Designing an antibody Fv against fission yeast Rmi1

Our target was RecQ-mediated genome instability protein 1 (Rmi1) from Schizosaccharomyces pombe, and the site was a mostly helical surface with adjoining loops. Every structure and binding outcome here was computed, not measured.

Target sequence: MNQTTTLSTELTELGVRVQNRWLQSLLDYLAKKHSTGANTTPQLVMQYLVASDIRESTTSEGAAPYIVSEQHNVRIENTMLLQIVRVREIGISIVNQLEYLNDLEELKKLKGQKVIRLVHDESGDEEQNDDDGLTEAQDAVQKGSELKKMCRLILEDSNGQRFWGLERKPIKGIQLSTKLGTKLLVKNVLVRRGVLMLDPNNTTILGGSIEEWDKDYFPKRLIEELKGELSKTKA

Starting Fv: VH: QITLKESGPTLVKPTQTLTLTCTFSGFSLSTYGVGVSWIRQPPGKALEWLASIYWDDDKYNNPSLKSRLTVTKDTSKNQVVLTMTNMDPVDTATYYCAREYSGSRGWEAFDIWGQGTLVTVSS VL: DIQMTQSPSSLSTSVGDRVTITCRASQDISNYLAWYQQKPGKAPKLLIYAASSLQSGVASRFSGSGSGTDFTFTISSLQPEDVATYFCQQYDSYPYTFGQGTKLEIK

Modelled complex:
Amino acid sequence: MNQTTTLSTELTELGVRVQNRWLQSLLDYLAKKHSTGANTTPQLVMQYLVASDIRESTTSEGAAPYIVSEQHNVRIENTMLLQIVRVREIGISIVNQLEYLNDLEELKKLKGQKVIRLVHDESGDEEQNDDDGLTEAQDAVQKGSELKKMCRLILEDSNGQRFWGLERKPIKGIQLSTKLGTKLLVKNVLVRRGVLMLDPNNTTILGGSIEEWDKDYFPKRLIEELKGELSKTKA
Amino acid sequence: QITLKESGPTLVKPTQTLTLTCTFSGFSLSTYGVGVSWIRQPPGKALEWLASIYWDDDKYNNPSLKSRLTVTKDTSKNQVVLTMTNMDPVDTATYYCAREYSGSRGWEAFDIWGQGTLVTVSS
Amino acid sequence: DIQMTQSPSSLSTSVGDRVTITCRASQDISNYLAWYQQKPGKAPKLLIYAASSLQSGVASRFSGSGSGTDFTFTISSLQPEDVATYFCQQYDSYPYTFGQGTKLEIK
């Protein structure tokens, strides 16, 4: 059994079906290097795979099919490999999310200029409450924590098909700052009204990103997207 | 945004050692599949690959330049440094650093380049 | 060392014309062939990798084909902004080597 077939079999056992051309390209790349050639492991391949676009690196060929659209109260027992296209916080208003993201950008500017703008205890801002009356957004920025309550995801499989995913219970690593293209393994997921019902028991975060999607996204392009979404809802 | 920028002297004398620094941002040399390379272009001539250094510290030098080249990295500073000994007027060229990546869409050649720095070797 | 031979060395043609540039490797390089565009005073820009894969953000009028030793780069309809020098490069084996370039001009 050649190296490509052995690695493909091992990766399929982990829930990941690689395209042969992608795997061969990776193996050719590694073979010209001093240190890795013939000793490539599935773990090493996974490190490259999580940085890939799974539409290019993986396939559904040979996998049991799954149907999500129009399904209700159906459990998909199969393991699904998915990548995150978008993350949206749906338990906190867009206005508060924008406040949080703008405050993060202001904090970065102040650190970059070696000037710390104190949040004054007097209400120097017309909308600023007293310092002891922080909003959820202000509290998260002050604590250096993520602003999070409940995320909805746009997820994509190896065929480019997209699904809604709803975070039923908090999943560590899923927040507004989660990198676009982050890989997930989802197993035994309940489907309600065509939506994948995600929780920590059915979702494993593999990590990674898609560089072309994620560059300069958080927080600047996210702010622009949320402003556009807010404009649509004000009508 | 991913950027690379070359810095160092623009004029060196024959026999001197050239040291060029590539400072990059928007990616890390600790990321699997990432490498940074040095390429030069004499005025009006073809590009010539000089050296590469990768995330796993593998290094490759153009054998036509033998032991004249040393490439090192400082991942914490996002820097790669080329040292080239015994400079000669024929080494007058624009020197580029560029990224090589085996990532989101497979093995891409040099996907992002610095602006280049002209190095003149004359007395 | 793998020698990369480009043809032609220069080319002058009209806006809207189809442009074809060829590149030959002295030995089999599979599909590990890239095409770059370089404008005067600027760094090269990657257009095509893996012989035929279009880099992100590159116009669809650019294309590449070939495998093994013979490779072709095509601009389907030449635009004024395409005036540049074009290089092929093999990245199959060290040392990585480049073609001498094709200077493209508009009549």

Numbering runs sequentially along each chain; binder residues carry VH or VL, and unlabelled residues are the target's. The site offered aromatic Tyr29 and Tyr48, basic Lys32 and Lys33 beside His34, and acids including Asp28, Asp53, Glu56, Glu211 and Glu212. We compared each trial with the reference, the best design up to then.

Trial 1. VH D56Y + Y101R was strongly disfavored by the calculation. VH Asp56 had formed a salt bridge with Lys33, while VH Tyr101 had only grazed Ala51 and Glu211. Losing the bridge may have hurt, but the variant could not be placed reliably, so the cause stayed open. The starting design remained the reference.

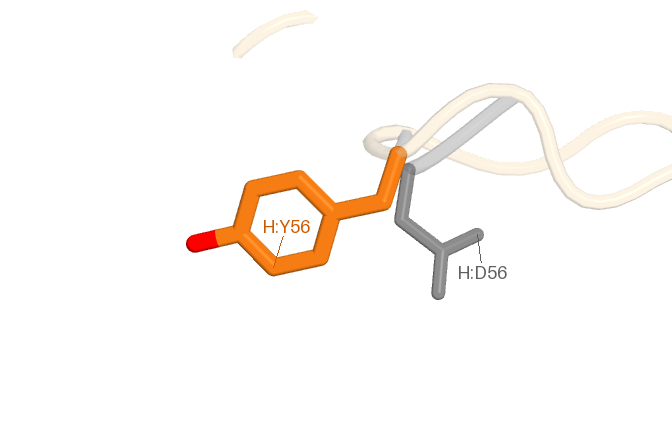
VH D56Y, with the old binder laid onto the new pose; close-ups show old side chains gray, new ones orange and target residues blue, though none is near enough here. The close-ups each come from a single predicted structure, whose polar contacts are dashed; the discussion ignores those that don't recur across predictions.

Trial 2. VH D58Y + W107V gave a large predicted loss and was dropped. VH Asp58 had paired with Lys33 and hydrogen-bonded to Ser35 and the His34 backbone; VH Trp107 had rested against Asp28, Tyr29 and Lys32. No trustworthy pose emerged, perhaps because a charge and a broad ring disappeared together.

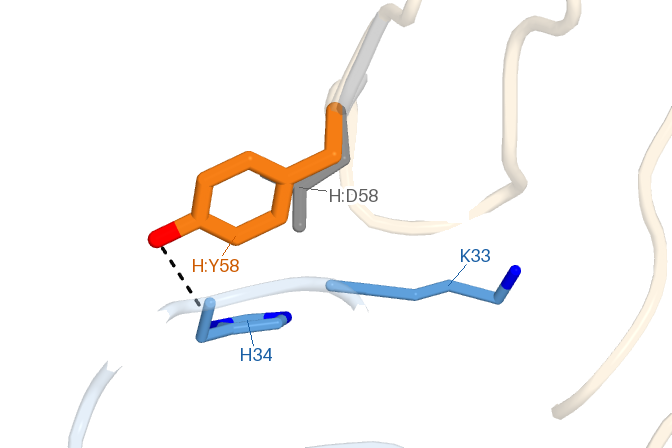
VH D58Y near Lys33 and His34, with the old binder laid onto the new pose.

Trial 3. With VH S102Y + VL S93D, predicted affinity was much higher, and we had a new reference. VH Ser102 had touched only Tyr29. The tyrosine packed against Leu26, Tyr29 and Tyr48 and hydrogen-bonded to the Leu26 backbone. VL position 93 made no lasting contact either way, so the ring filling this hydrophobic patch was the likelier cause. The gain came even though VH Asp56 and VH Asp58 lost their bridges to Lys33.

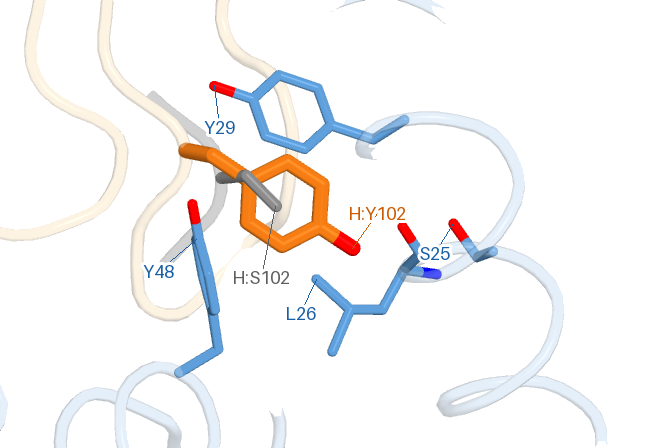
VH S102Y among Ser25, Leu26, Tyr29 and Tyr48.

Trial 4. VH D56W + D58Y ranked far lower and was discarded. In the reference, these aspartates merely brushed His34 and Lys33, respectively, and the variant had no dependable pose. Such light contacts explained little, though two bulky rings may have crowded this edge of the site.

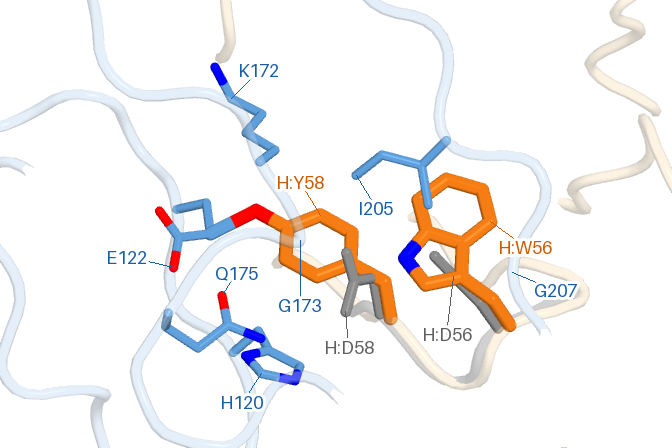
VH D56W + D58Y, with the old binder laid onto the new pose and target residues including His120, Glu122, Lys172 and Gln175.

Trial 5. VH D56F + W107H was predicted to destabilize the complex greatly, so the reference stood. VH Phe56 gained packing against Lys33 and His34. But where VH Trp107 had spanned Tyr29, Lys32 and Lys33, the smaller, more polar histidine reached only Tyr29. The VH Gly33 backbone also lost its hydrogen bond to Tyr48. Either change could have been responsible.

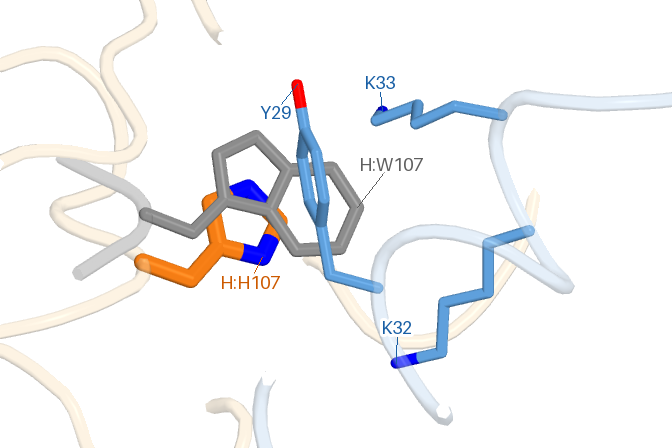
VH W107H beside Tyr29, Lys32 and Lys33.

Trial 6. VL D93S + Y96W brought a slight predicted gain and became the reference. VL Tyr96 had hydrogen-bonded to Lys33, whereas neither new residue held a steady contact, so the local picture did not explain the result. A new salt bridge from VH Arg105 to Glu212 may have helped. Notice that VL Asp93 appeared dispensable.

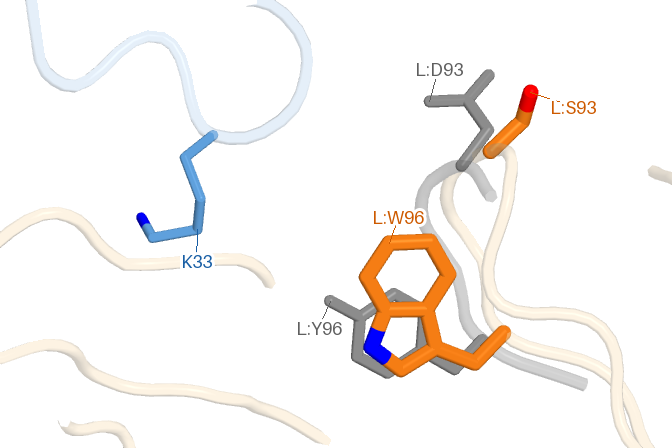
VL D93S + Y96W, shown with Lys33.

Trial 7. For VH D56Y + Y102M, predicted affinity was far lower, and neither change was kept. VH Asp56 had no stable contact by then, while VH Tyr102 had engaged Leu26, Tyr29 and Tyr48. Methionine lacks both ring and hydroxyl, a plausible cost, but with two changes and no reliable pose we could not assign blame.

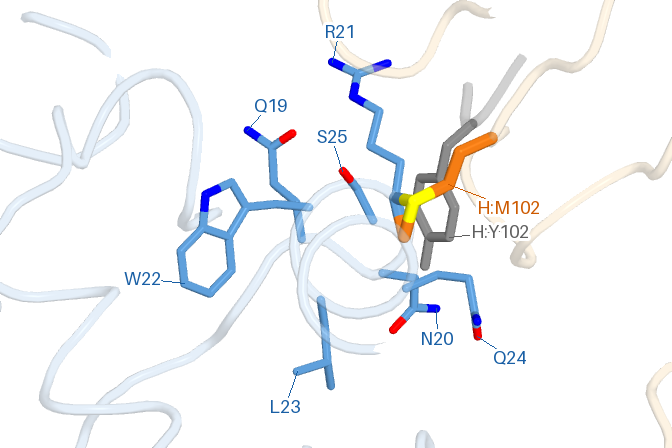
VH Y102M near target residues Gln19 through Ser25, with the old binder laid onto the new pose.

Trial 8. VH R105K + E108Y + VL S30Q + W96Y was slightly favored by the calculation, and all four were carried forward. VH Lys105 exchanged the arginine's bridge to Glu212 for bridges to Asp53 and Glu56, though it approached the like-charged Arg55. VH Tyr108 hydrogen-bonded to Glu212, plausibly suiting that acidic neighborhood better than the idle glutamate. VL Gln30 just reached Asp28 and Lys32, and VL Tyr96 regained its bond to Lys33.

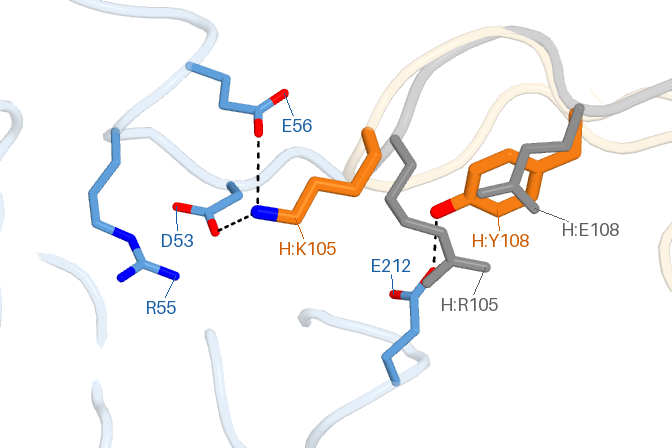
VH R105K + E108Y with Asp53, Arg55, Glu56 and Glu212.

Trial 9. VH V34M + VL Q30S + S53R left predicted affinity about the same, and the reference stayed. VH position 34 made no steady contact before or after, and VL Ser30 gave up the glutamine's faint ones. VL Arg53 added a salt bridge to Glu56, but exposed bridges often barely repay the cost of shedding water, which may have applied here.

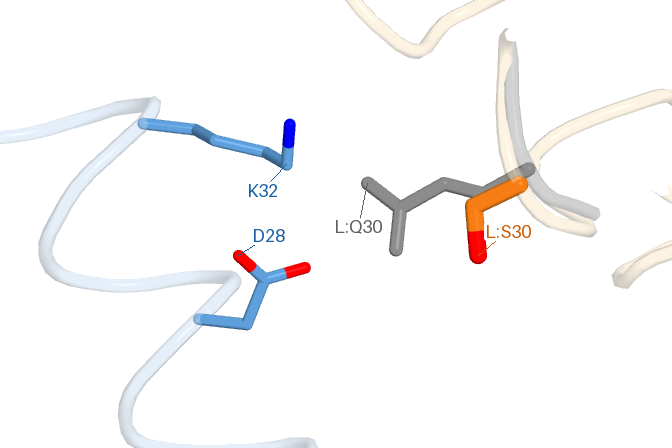
VL Q30S near Asp28 and Lys32.

Trial 10. VL Q30R + S53R + Y94W ranked about level with the reference and was not adopted. The arginines bridged to Asp28 and Glu56, respectively. VL Trp94 replaced the tyrosine's hydrogen bond to Lys33 with one to the Lys32 backbone. Meanwhile VH Tyr54 and VH Tyr60 lost their bonds to Lys33, possibly cancelling the additions.

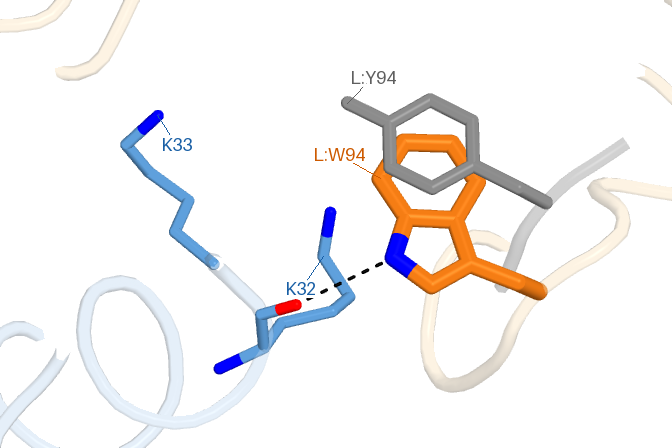
VL Y94W beside Lys32 and Lys33.

Trial 11. VL Q30R + S53R + S56K produced no clear predicted shift, leaving the reference in place. Both arginine bridges formed again, and VL Lys56 lay against Glu212, which the serine had only skimmed. However, VL Arg53 sat near positively charged Arg21, and the same VH bonds to Lys33 vanished. Extra positive charge seemed insufficient.

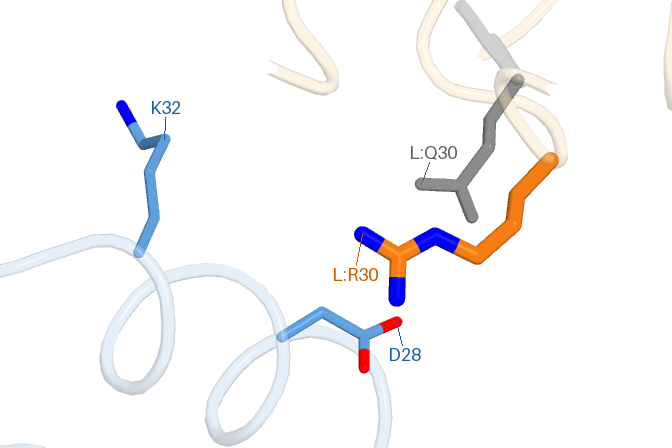
VL Q30R near Asp28 and Lys32.

Trial 12. VH W55Y + VL S53R + Y94W was predicted to stabilize the complex slightly, and it became the reference. VH Trp55 had hardly reached Tyr48; the tyrosine hydrogen-bonded to it and packed against His34, while VH Asp58 gained bonds to Ser35. VL Arg53 bridged to Glu56, and VL Trp94 bonded to the Lys32 backbone. Both VL changes had appeared in neutral trial 10, which pointed toward VH Tyr55 without isolating it.

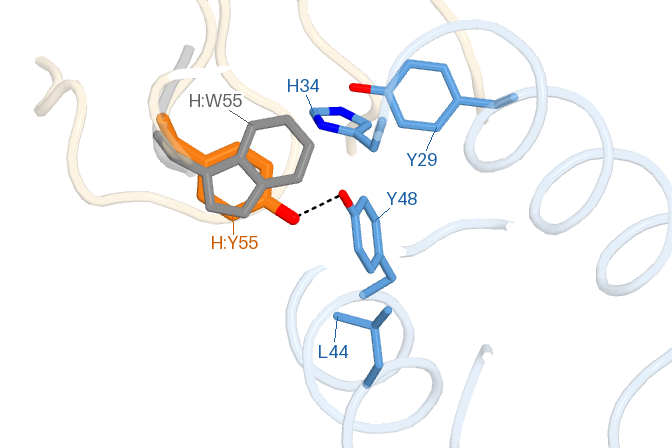
VH W55Y among Tyr29, His34, Leu44 and Tyr48.

Trial 13. VH Y54W + VL Q30R + W94Y ranked lower and was set aside. VH Tyr54 had leaned on His34, whereas the tryptophan met Tyr29 and Lys33. VH Tyr55 and VH Asp56 also lost His34 contacts, and VL Tyr94 lacked the bond to the Lys32 backbone. These losses apparently outweighed new salt bridges, including one from VL Arg30 to Asp28.

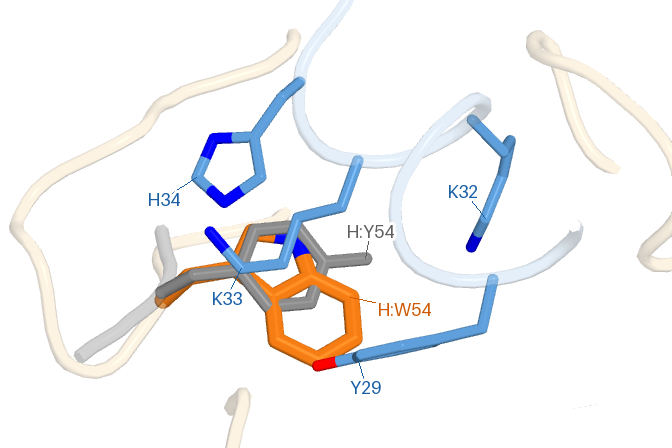
VH Y54W with Tyr29, Lys32, Lys33 and His34.

Trial 14. VH W107M was essentially neutral in the calculation, so the tryptophan stayed. Methionine kept the packing against Tyr29 and Lys33 while giving up Lys32. This single change suggested that a long nonpolar side chain could serve here without an aromatic ring.

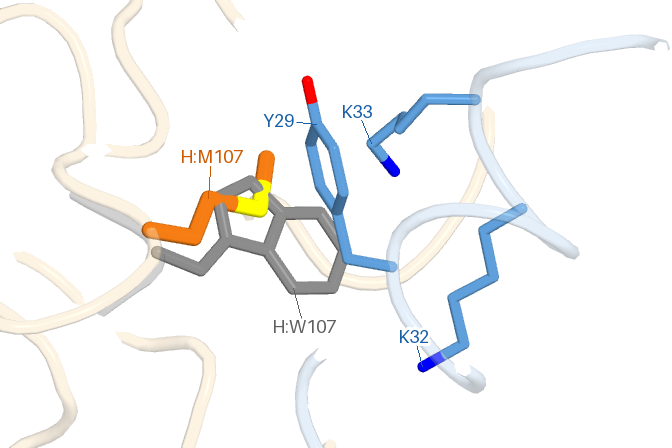
VH W107M beside Tyr29, Lys32 and Lys33.

The best design overall came from trial 12. It carried VH W55Y + S102Y + R105K + E108Y and VL S30Q + S53R + Y94W, with a confidently modelled interface and far higher predicted affinity than the start.

Final Fv: VH: QITLKESGPTLVKPTQTLTLTCTFSGFSLSTYGVGVSWIRQPPGKALEWLASIYYDDDKYNNPSLKSRLTVTKDTSKNQVVLTMTNMDPVDTATYYCAREYYGSKGWYAFDIWGQGTLVTVSS VL: DIQMTQSPSSLSTSVGDRVTITCRASQDIQNYLAWYQQKPGKAPKLLIYAASRLQSGVASRFSGSGSGTDFTFTISSLQPEDVATYFCQQYDSWPYTFGQGTKLEIK

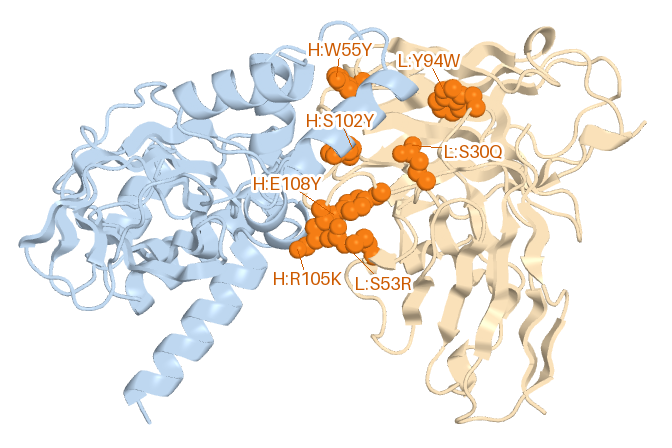
The final complex, with the target pale blue, the binder pale orange and side chains that differ from the start as orange spheres.

So what did this target want? Above all, the predictions favored designs with tyrosine at VH 102, its ring against Leu26, Tyr29 and Tyr48, and a large nonpolar residue, tryptophan or methionine, at VH 107. Smaller predicted gains, each shared with other changes, came with hydrogen-bonding tyrosines at VH 55 and VH 108, facing Tyr48 and Glu212, and lysine at VH 105, facing Asp53. Around His34 and Ser35, the favored arrangement kept VH Tyr54 and the small, polar VH Asp56 and VH Asp58.

The predictions argued against aromatics at VH 56 or VH 58, tryptophan at VH 54, methionine at VH 102, and valine or histidine at VH 107, though none was tested alone. And added salt bridges from VL to Asp28 and Glu56 were not enough to raise predicted affinity: well-fitted packing and hydrogen bonds seemed to matter more.